# Mutations at the interface of an antibody Fv with a YcfA family protein

The Fv covers a mixed surface on its target, a YcfA family protein: a helix bearing both basic and acidic side chains, neighbouring strands with basic and aromatic residues, and polar loops. All binding effects described here are predictions from computed structures, not measurements.

Target: MPKLPAIEGDEFVKFLQKIGFEIIRTKGSHVRLKSKDGKYTTVPVHKNKILPKGLLRKIIREDLQIELNEFLRLYSDFKKGKK

Starting Fv: VH: EVQLQQSGPELVQPGASVKISCKTSGYTFTKHRVHWVKQSHGKSLEWIGGINPKNGKTSYKQSFKDKATLTVDKSSSTAYMELNSLTSEDSAVYYCATYSLTYWGQGTLVTVSA VL: DILLTQSPAILSVSPGERVSFSCRASQSVYDVLHWFQQRINGSPRLLIEYASLLASGIPSRFSGSGSGTDFTLTINSVESEDIADYYCQQGLDYPFTFGSGTKLEIK

Backbone model:
């Protein structure tokens, strides 16, 4: 199984926006986002902090509803387009 | 508008099998896992497992691995759960749900006759 | 498996009173804790997702708070239609798990 990458919360929010999530509110360090088909997720954004791997895995599985390999491909494309 | 319509109640004998259907509409079937949940009379809810309709991959609670089999039919946007080797402990209402348990079917009562 | 402990088992209140339901997780679930209502003969109904986000169509008298291991569902002013069982559910890890529920009774 491929390993989950280490991703900071703010970078992950940008990735989610790229794939169609919109920020609907920020409360403290937590950013709430909604997909076009109505799925919510919440991402903690702390300066220079990596998302806990368990939370990242949950977001991919339950909020994105995709397999790890598909996530890795999308994230790789996001990282390339960021440059 | 997301709807999950389950098959009707089942009265079955011990040792038999039953297959419950969950017909979905109002969303793209392959984009959201379908989960199954058991509720015995007067008891809490117990997650059985889930299936990814895109690729058919399943996850099961360990206690249900030899009891339940989850499948899908993409052409009809329908998920199925088969329960085998039924005993009185399997008498319960069974639900399907999607969008990470946001939308639920109406439930299917399974009664295993004594 | 992540154990969810709900307390109390039964809440008995008068209409208009404020009531709170407690749910404690055996390990951190971050904010991936959801609340459901189940009326007699009904399917579970999502009330609160992600600890504090009110689900679509749910009256504003319902609210949720907490994170990590300690969570609260609150009904600000109980109405007779709120007679039901209430469950917390963690969506972080498989198997998904539910609390044993709190029954709300109206005097």
């Amino acid at each position: 199984m491929p390993k989950l990458p280490a991703i900071e919360g703010d970078e992950f929010v940008k990735f989610l926006q790229k794939i169609g999530f919109e920020i609907i509110r920020t409360k403290g360090s937590h950013v709430r986002l909604k997909s076009k088909d109505g799925k919510y997720t919440t991402v903690p954004v702390h300066k220079n902090k990596i998302l806990p791997k368990g939370l990242l895995r949950k977001i991919i599985r339950e909020d994105l509803q995709i397999e790890l390999n598909e996530f890795l491909r999308l994230y790789s494309d996001f990282k390339k387009g960021k440059k | 508008e997301v709807q999950l319509q389950q098959s009707g109640p089942e009265l079955v004998q011990p040792g038999a099998s039953v297959k419950i259907s969950c017909k979905t509409s109002g969303y793209t079937f392959t984009k959201h896992r379908v989960h199954w949940v058991k509720q015995s009379h007067g008891k809490s809810l117990e997650w059985i497992g889930g299936i990814n309709p895109k690729n058919g991959k399943t996850s099961y609670k360990q206690s249900f691995k030899d009891k339940a089999t989850l499948t899908v039919d993409k052409s009809s946007s329908t998920a199925y759960m088969e329960l085998n080797s039924l005993t009185s402990e399997d008498s319960a209402v069974y639900y399907c749900a999607t969008y990470s348990l946001t939308y639920w079917g109406q439930g299917t009562l399974v009664t295993v006759s004594a | 498996d992540i154990l969810l402990t709900q307390s109390p088992a039964i809440l008995s209140v008068s209409p208009g009173e404020r009531v709170s339901f407690s749910c404690r997780a055996s390990q951190s679930v971050y904010d991936v804790l959801h609340w459901f209502q189940q009326r007699i003969n009904g399917s579970p109904r999502l009330l609160i997702e992600y600890a504090s986000l009110l689900a679509s169509g749910i009256p504003s008298r319902f609210s949720g708070s907490g994170s990590g291991t300690d969570f609260t569902l609150t009904i600000n002013s109980v109405e007779s239609e709120d007679i039901a069982d209430y469950y917390c559910q963690q969506g972080l890890d498989y198997p998904f798990t539910f609390g044993s529920g709190t029954k709300l009774e109206i005097k």

Binder residues are marked HC (heavy chain) or LC (light chain) and numbered sequentially along each chain; unmarked residues belong to the target. Initially, the HC loops reach Asp37, Arg61, Glu62, Gln65 and Glu67, while the LC covers the strand around Tyr40 and much of the helix.

## HC Y99R and LC Y50R

With HC Y99R and LC Y50R, the modelled interface improves on the start. HC Arg99 rests against Tyr40, whereas the tyrosine only grazed Asp37 and Lys39. LC Arg50 trades hydrogen bonds to Lys58, Asp63 and the Tyr40 backbone for one to the Thr42 backbone, and sits near the like-charged Lys58. New bonds from CDR-H1 to Gln65 may help offset this. The mutant becomes the current lead.

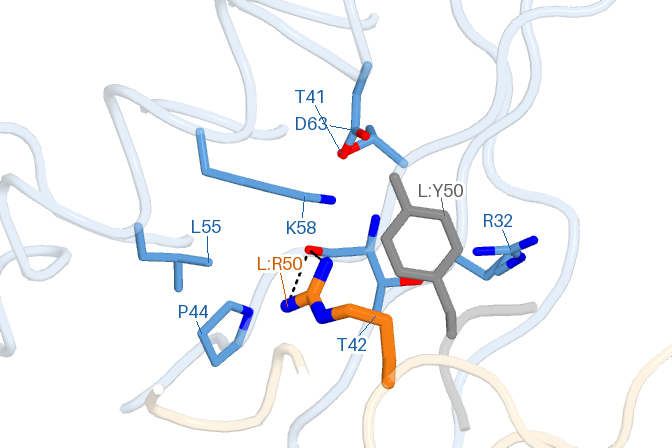
LC Y50R near Thr42, Lys58 and Asp63, with the old side chain gray, the new one orange and target residues blue. Each close-up shows one of several predicted models, with close polar atoms joined by dashes; the text follows the consensus of the predictions, so the two can differ.

## LC G91A and LC F96V

The modelled interface deteriorates when LC G91A and LC F96V are added. LC Ala91 gains a backbone hydrogen bond to Arg61, but Glu62 loses both its packing against LC Phe96 and its bond to HC Ser100, which may outweigh the gain. Neither mutation is kept.

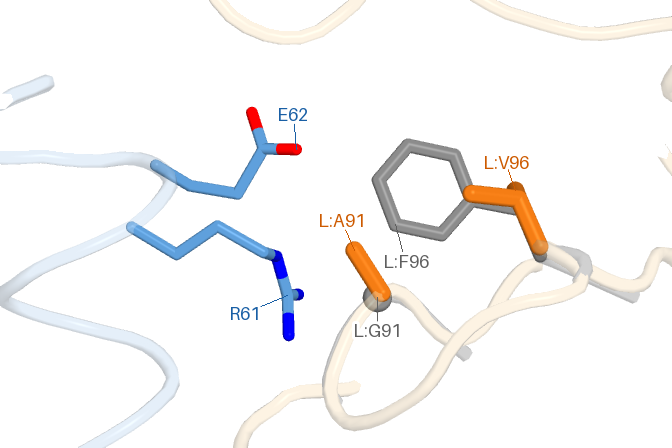
LC G91A and LC F96V beside Arg61 and Glu62.

## HC K31S and LC Y30E

Pairing HC K31S with LC Y30E improves the modelled interface. HC Ser31 replaces a salt bridge to Asp37 with a hydrogen bond to its backbone, and HC His32 now bonds to the Gly38 backbone. Where LC Tyr30 offered only packing, glutamate bonds to the backbone of Gly54 and Leu55. Exposed amides at the start of a helix generally suit a carboxylate, a plausible source of benefit. Both mutations carry forward.

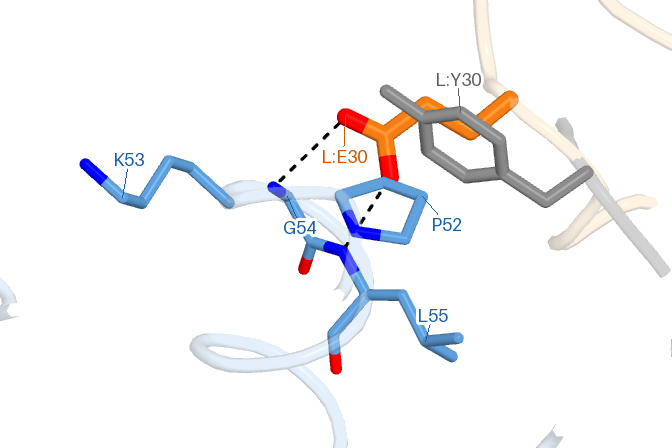
LC Y30E with Pro52, Gly54 and Leu55.

## HC H32Y, LC D93E and LC Y94I

Under HC H32Y, LC D93E and LC Y94I, the modelled interface deteriorates. HC Tyr32 preserves the Gly38 bond, and LC residue 93 remains peripheral. LC Ile94 still lies against Arg61 but has no hydroxyl to bond with Glu62, a likely cost. The current lead stands.

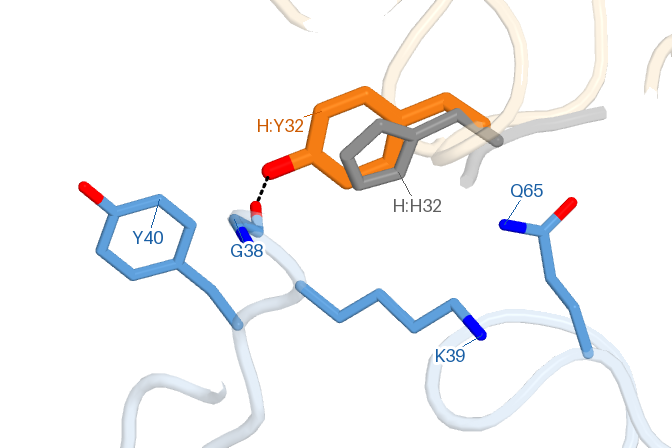
HC H32Y among Gly38, Lys39 and Gln65.

## HC N52T and HC P53F

HC N52T with HC P53F makes the modelled interface deteriorate sharply. The original residues merely brush Gln65, and their replacements hold no lasting contact. The damage seems indirect, since neighbouring CDR-H1 loses hydrogen bonds to Gly38, Arg61 and Gln65. Both mutations are dropped.

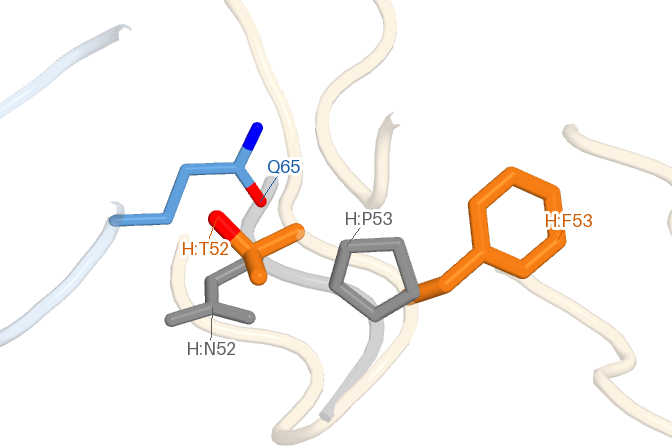
HC N52T and HC P53F near Gln65.

## HC S31D and HC S100Q

The mutant carrying HC S31D and HC S100Q sees its modelled interface deteriorate. HC Gln100 adds hydrogen bonds to Lys58 and Asp63. However, HC Asp31 gives up the Asp37 backbone bond and puts a negative charge beside that acid, while the Gly38 bond disappears. Repulsion may contribute, and the pair is discarded.

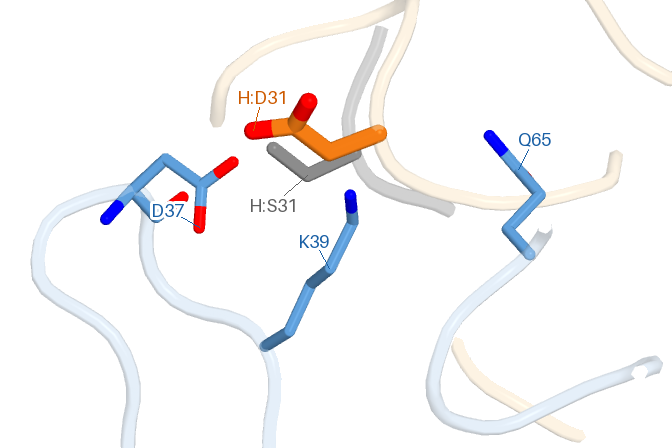
HC S31D with Asp37, Lys39 and Gln65.

## HC S31Y, HC R99K and LC Y94L

After HC S31Y, HC R99K and LC Y94L, the modelled interface deteriorates. Each removes something: HC Tyr31 the Asp37 backbone bond, HC Lys99 the packing against Tyr40, and LC Leu94 the Glu62 bond. Their shares cannot be separated, and none is retained.

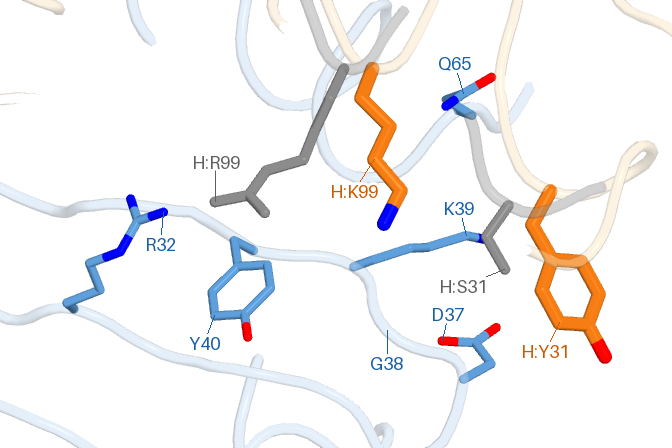
HC S31Y and HC R99K around Asp37, Lys39 and Tyr40.

## LC L92F and LC F96H

Introducing LC L92F and LC F96H causes the modelled interface to deteriorate. LC Phe92 still meets Gly54 but loses the backbone hydrogen bond to Arg61, perhaps because the ring shifts the loop. LC residue 96 makes little contact before or after. The current lead is unchanged.

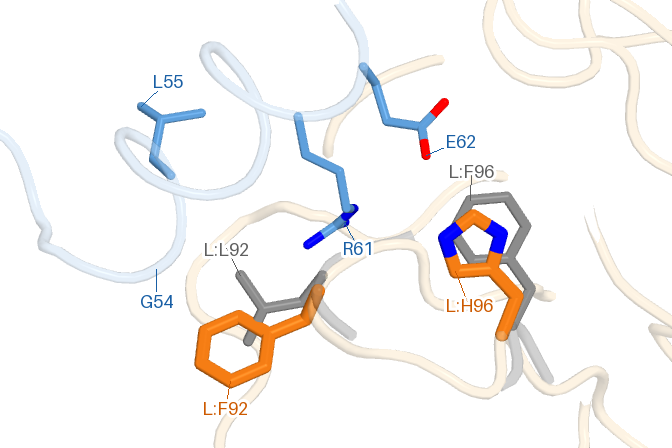
LC L92F and LC F96H with Gly54, Arg61 and Glu62.

## HC R33H, LC D93T and LC F96M

Together, HC R33H, LC D93T and LC F96M improve the modelled interface. HC Arg33 lay against Arg61 and bonded to its backbone; histidine instead bonds to Glu62, possibly also easing the crowding of positive charge. The two LC positions scarcely reach the target, though elsewhere LC Glu49 gains a salt bridge to Arg32. All three mutations enter the current lead.

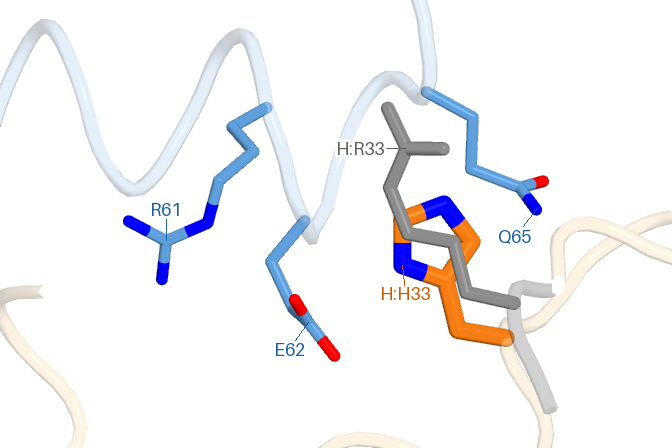
HC R33H beside Arg61, Glu62 and Gln65.

## HC S31N and LC L53Y

With HC S31N and LC L53Y, the modelled interface deteriorates. HC Asn31 keeps the serine's hydrogen bonds, and LC Tyr53 exchanges contact with His30 for Arg25 and Arg32. LC Arg50 again approaches Lys58, but the contacts offer no clear explanation. Neither mutation survives.

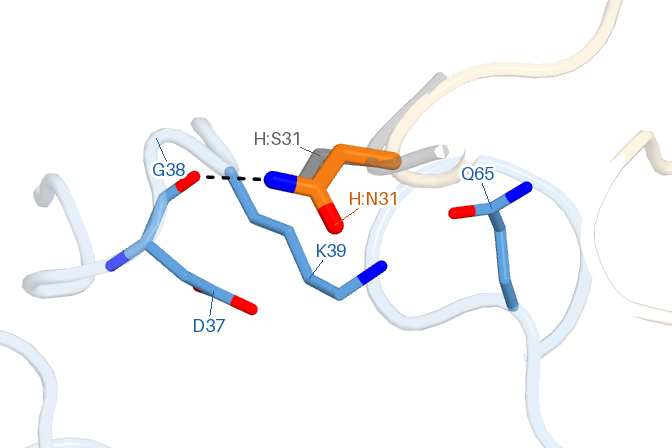
HC S31N with Asp37, Gly38 and Lys39.

## LC V32A, LC G91T and LC Y94W

The combination of LC V32A, LC G91T and LC Y94W makes the modelled interface deteriorate severely. In the current lead, these positions engage Lys58, Arg61 and Glu62. The mutant cannot be placed reliably on the target, so its contacts are unknown, and it is set aside.

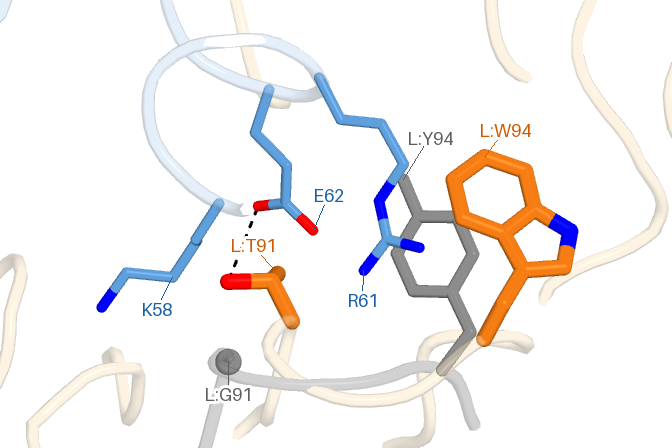
LC Y94W and LC G91T with Lys58, Arg61 and Glu62.

## LC E30R and LC R50N

LC E30R and LC R50N bring a large deterioration of the modelled interface, and no dependable binding mode emerges. The replaced residues bonded to the backbone at Gly54, Leu55 and Thr42. Arginine cannot accept hydrogen bonds as glutamate does, which may be part of the cause. The current lead stays.

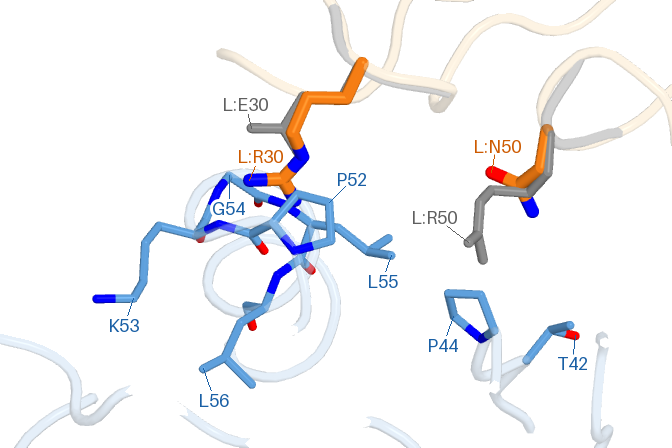
LC E30R and LC R50N, overlaid on the earlier design's pose, near Thr42, Gly54 and Leu55.

## HC S31Q and LC E30Q

For HC S31Q with LC E30Q, the modelled interface deteriorates greatly, and the Fv's placement is uncertain. LC Gln30 keeps glutamate's shape without its charge, hinting that charge matters beside Gly54 and Leu55, although the longer HC Gln31 could also be responsible. Both are rejected.

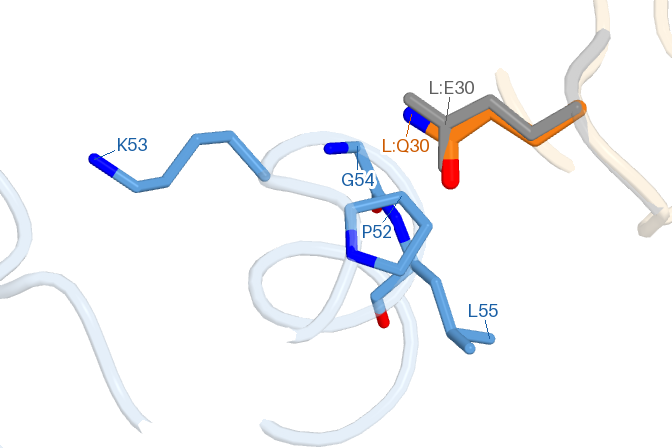
LC E30Q, superimposed on the earlier design's pose, with Pro52, Gly54 and Leu55.

## HC S31N, LC L92P and LC Y94V

When HC S31N, LC L92P and LC Y94V are combined, the modelled interface deteriorates markedly. LC Pro92 loses the backbone bond to Arg61, and LC Val94 the bond to Glu62. HC Asn31 still holds Asp37, but the Gly38 bond and Arg32 salt bridge vanish, suggesting a wider disturbance. The mutant goes no further.

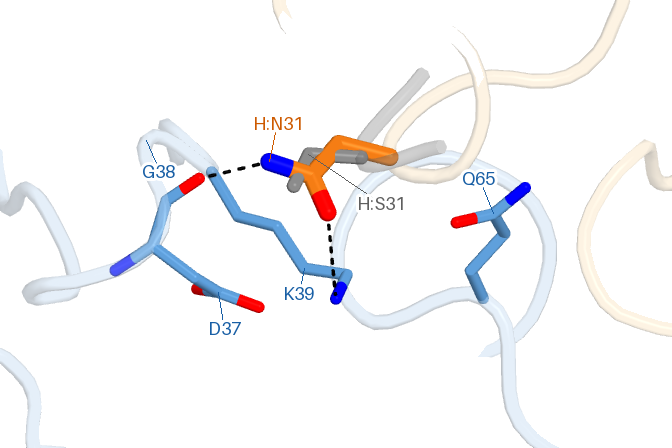
HC S31N near Asp37, Lys39 and Gln65.

## HC S31L, HC H32F and LC T93D

With HC S31L, HC H32F and LC T93D, the modelled interface deteriorates steeply. The two hydrophobic replacements forfeit hydrogen bonds to Asp37, Gly38 and Lys39, and the leucine's packing apparently cannot compensate. LC residue 93 still only skims Arg61. Nothing is carried forward.

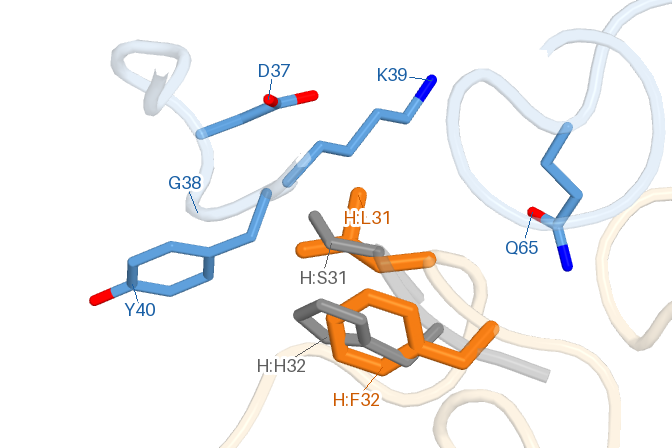
HC S31L and HC H32F facing Asp37, Gly38 and Lys39.

## HC S31G, HC H33Y and LC Y94R

HC S31G, HC H33Y and LC Y94R cause the modelled interface to deteriorate substantially. HC Gly31 loses the bonds to Asp37 and Lys39, and HC Tyr33 the bond to Glu62. LC Arg94 forms a salt bridge with Glu62 but lies against Arg61, where repulsion may undercut it. The current lead is retained.

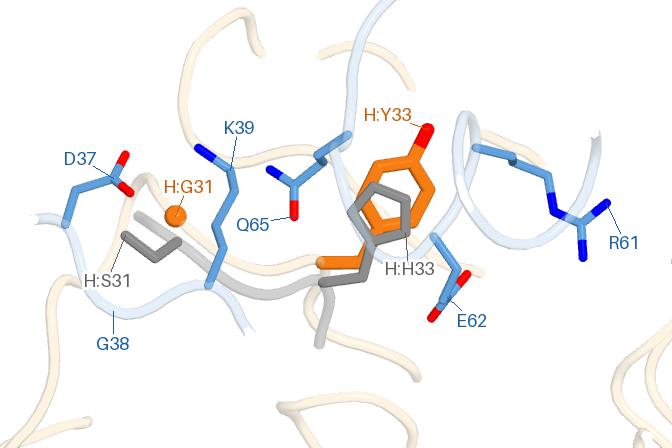
HC S31G and HC H33Y with Asp37, Lys39, Glu62 and Gln65.

## The resulting Fv and what the target favors

The best design carries HC K31S, R33H and Y99R with LC Y30E, Y50R, D93T and F96M. Its interface is confidently modelled and predicted to be far better than that of the starting Fv.

Final Fv: VH: EVQLQQSGPELVQPGASVKISCKTSGYTFTSHHVHWVKQSHGKSLEWIGGINPKNGKTSYKQSFKDKATLTVDKSSSTAYMELNSLTSEDSAVYYCATRSLTYWGQGTLVTVSA VL: DILLTQSPAILSVSPGERVSFSCRASQSVEDVLHWFQQRINGSPRLLIERASLLASGIPSRFSGSGSGTDFTLTINSVESEDIADYYCQQGLTYPMTFGSGTKLEIK

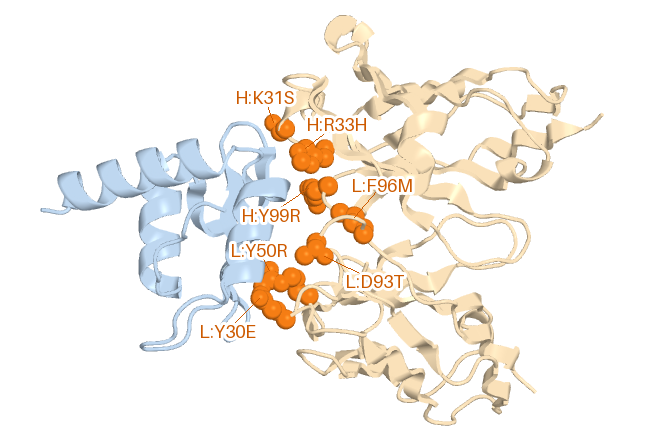
The final complex, with the target pale blue, the binder pale orange and side chains that differ from the start as orange spheres.

Because every mutant combines several mutations, preferences at single positions remain inferences. The predictions favor side chains that hydrogen-bond to the target's backbone: glutamate at LC 30 for Gly54 and Leu55, arginine at LC 50 for Thr42, and a small polar serine at HC 31 with histidine at HC 32 for Asp37 and Gly38.

Along the helix, they favor polar rings at HC His33, HC His35 and LC Tyr94 around Glu62, and a CDR-L3 whose backbone at LC Gly91 and LC Leu92 can reach Arg61. On the strands, HC Arg99 covers Tyr40 and LC Glu49 pairs with Arg32.

The predictions disfavor mutants that remove the negative charge at LC 30, replace HC Ser31 or LC Tyr94, or alter HC Asn52 and HC Pro53 together. On this surface, added packing or a new salt bridge seems a poor exchange for an established network of hydrogen bonds.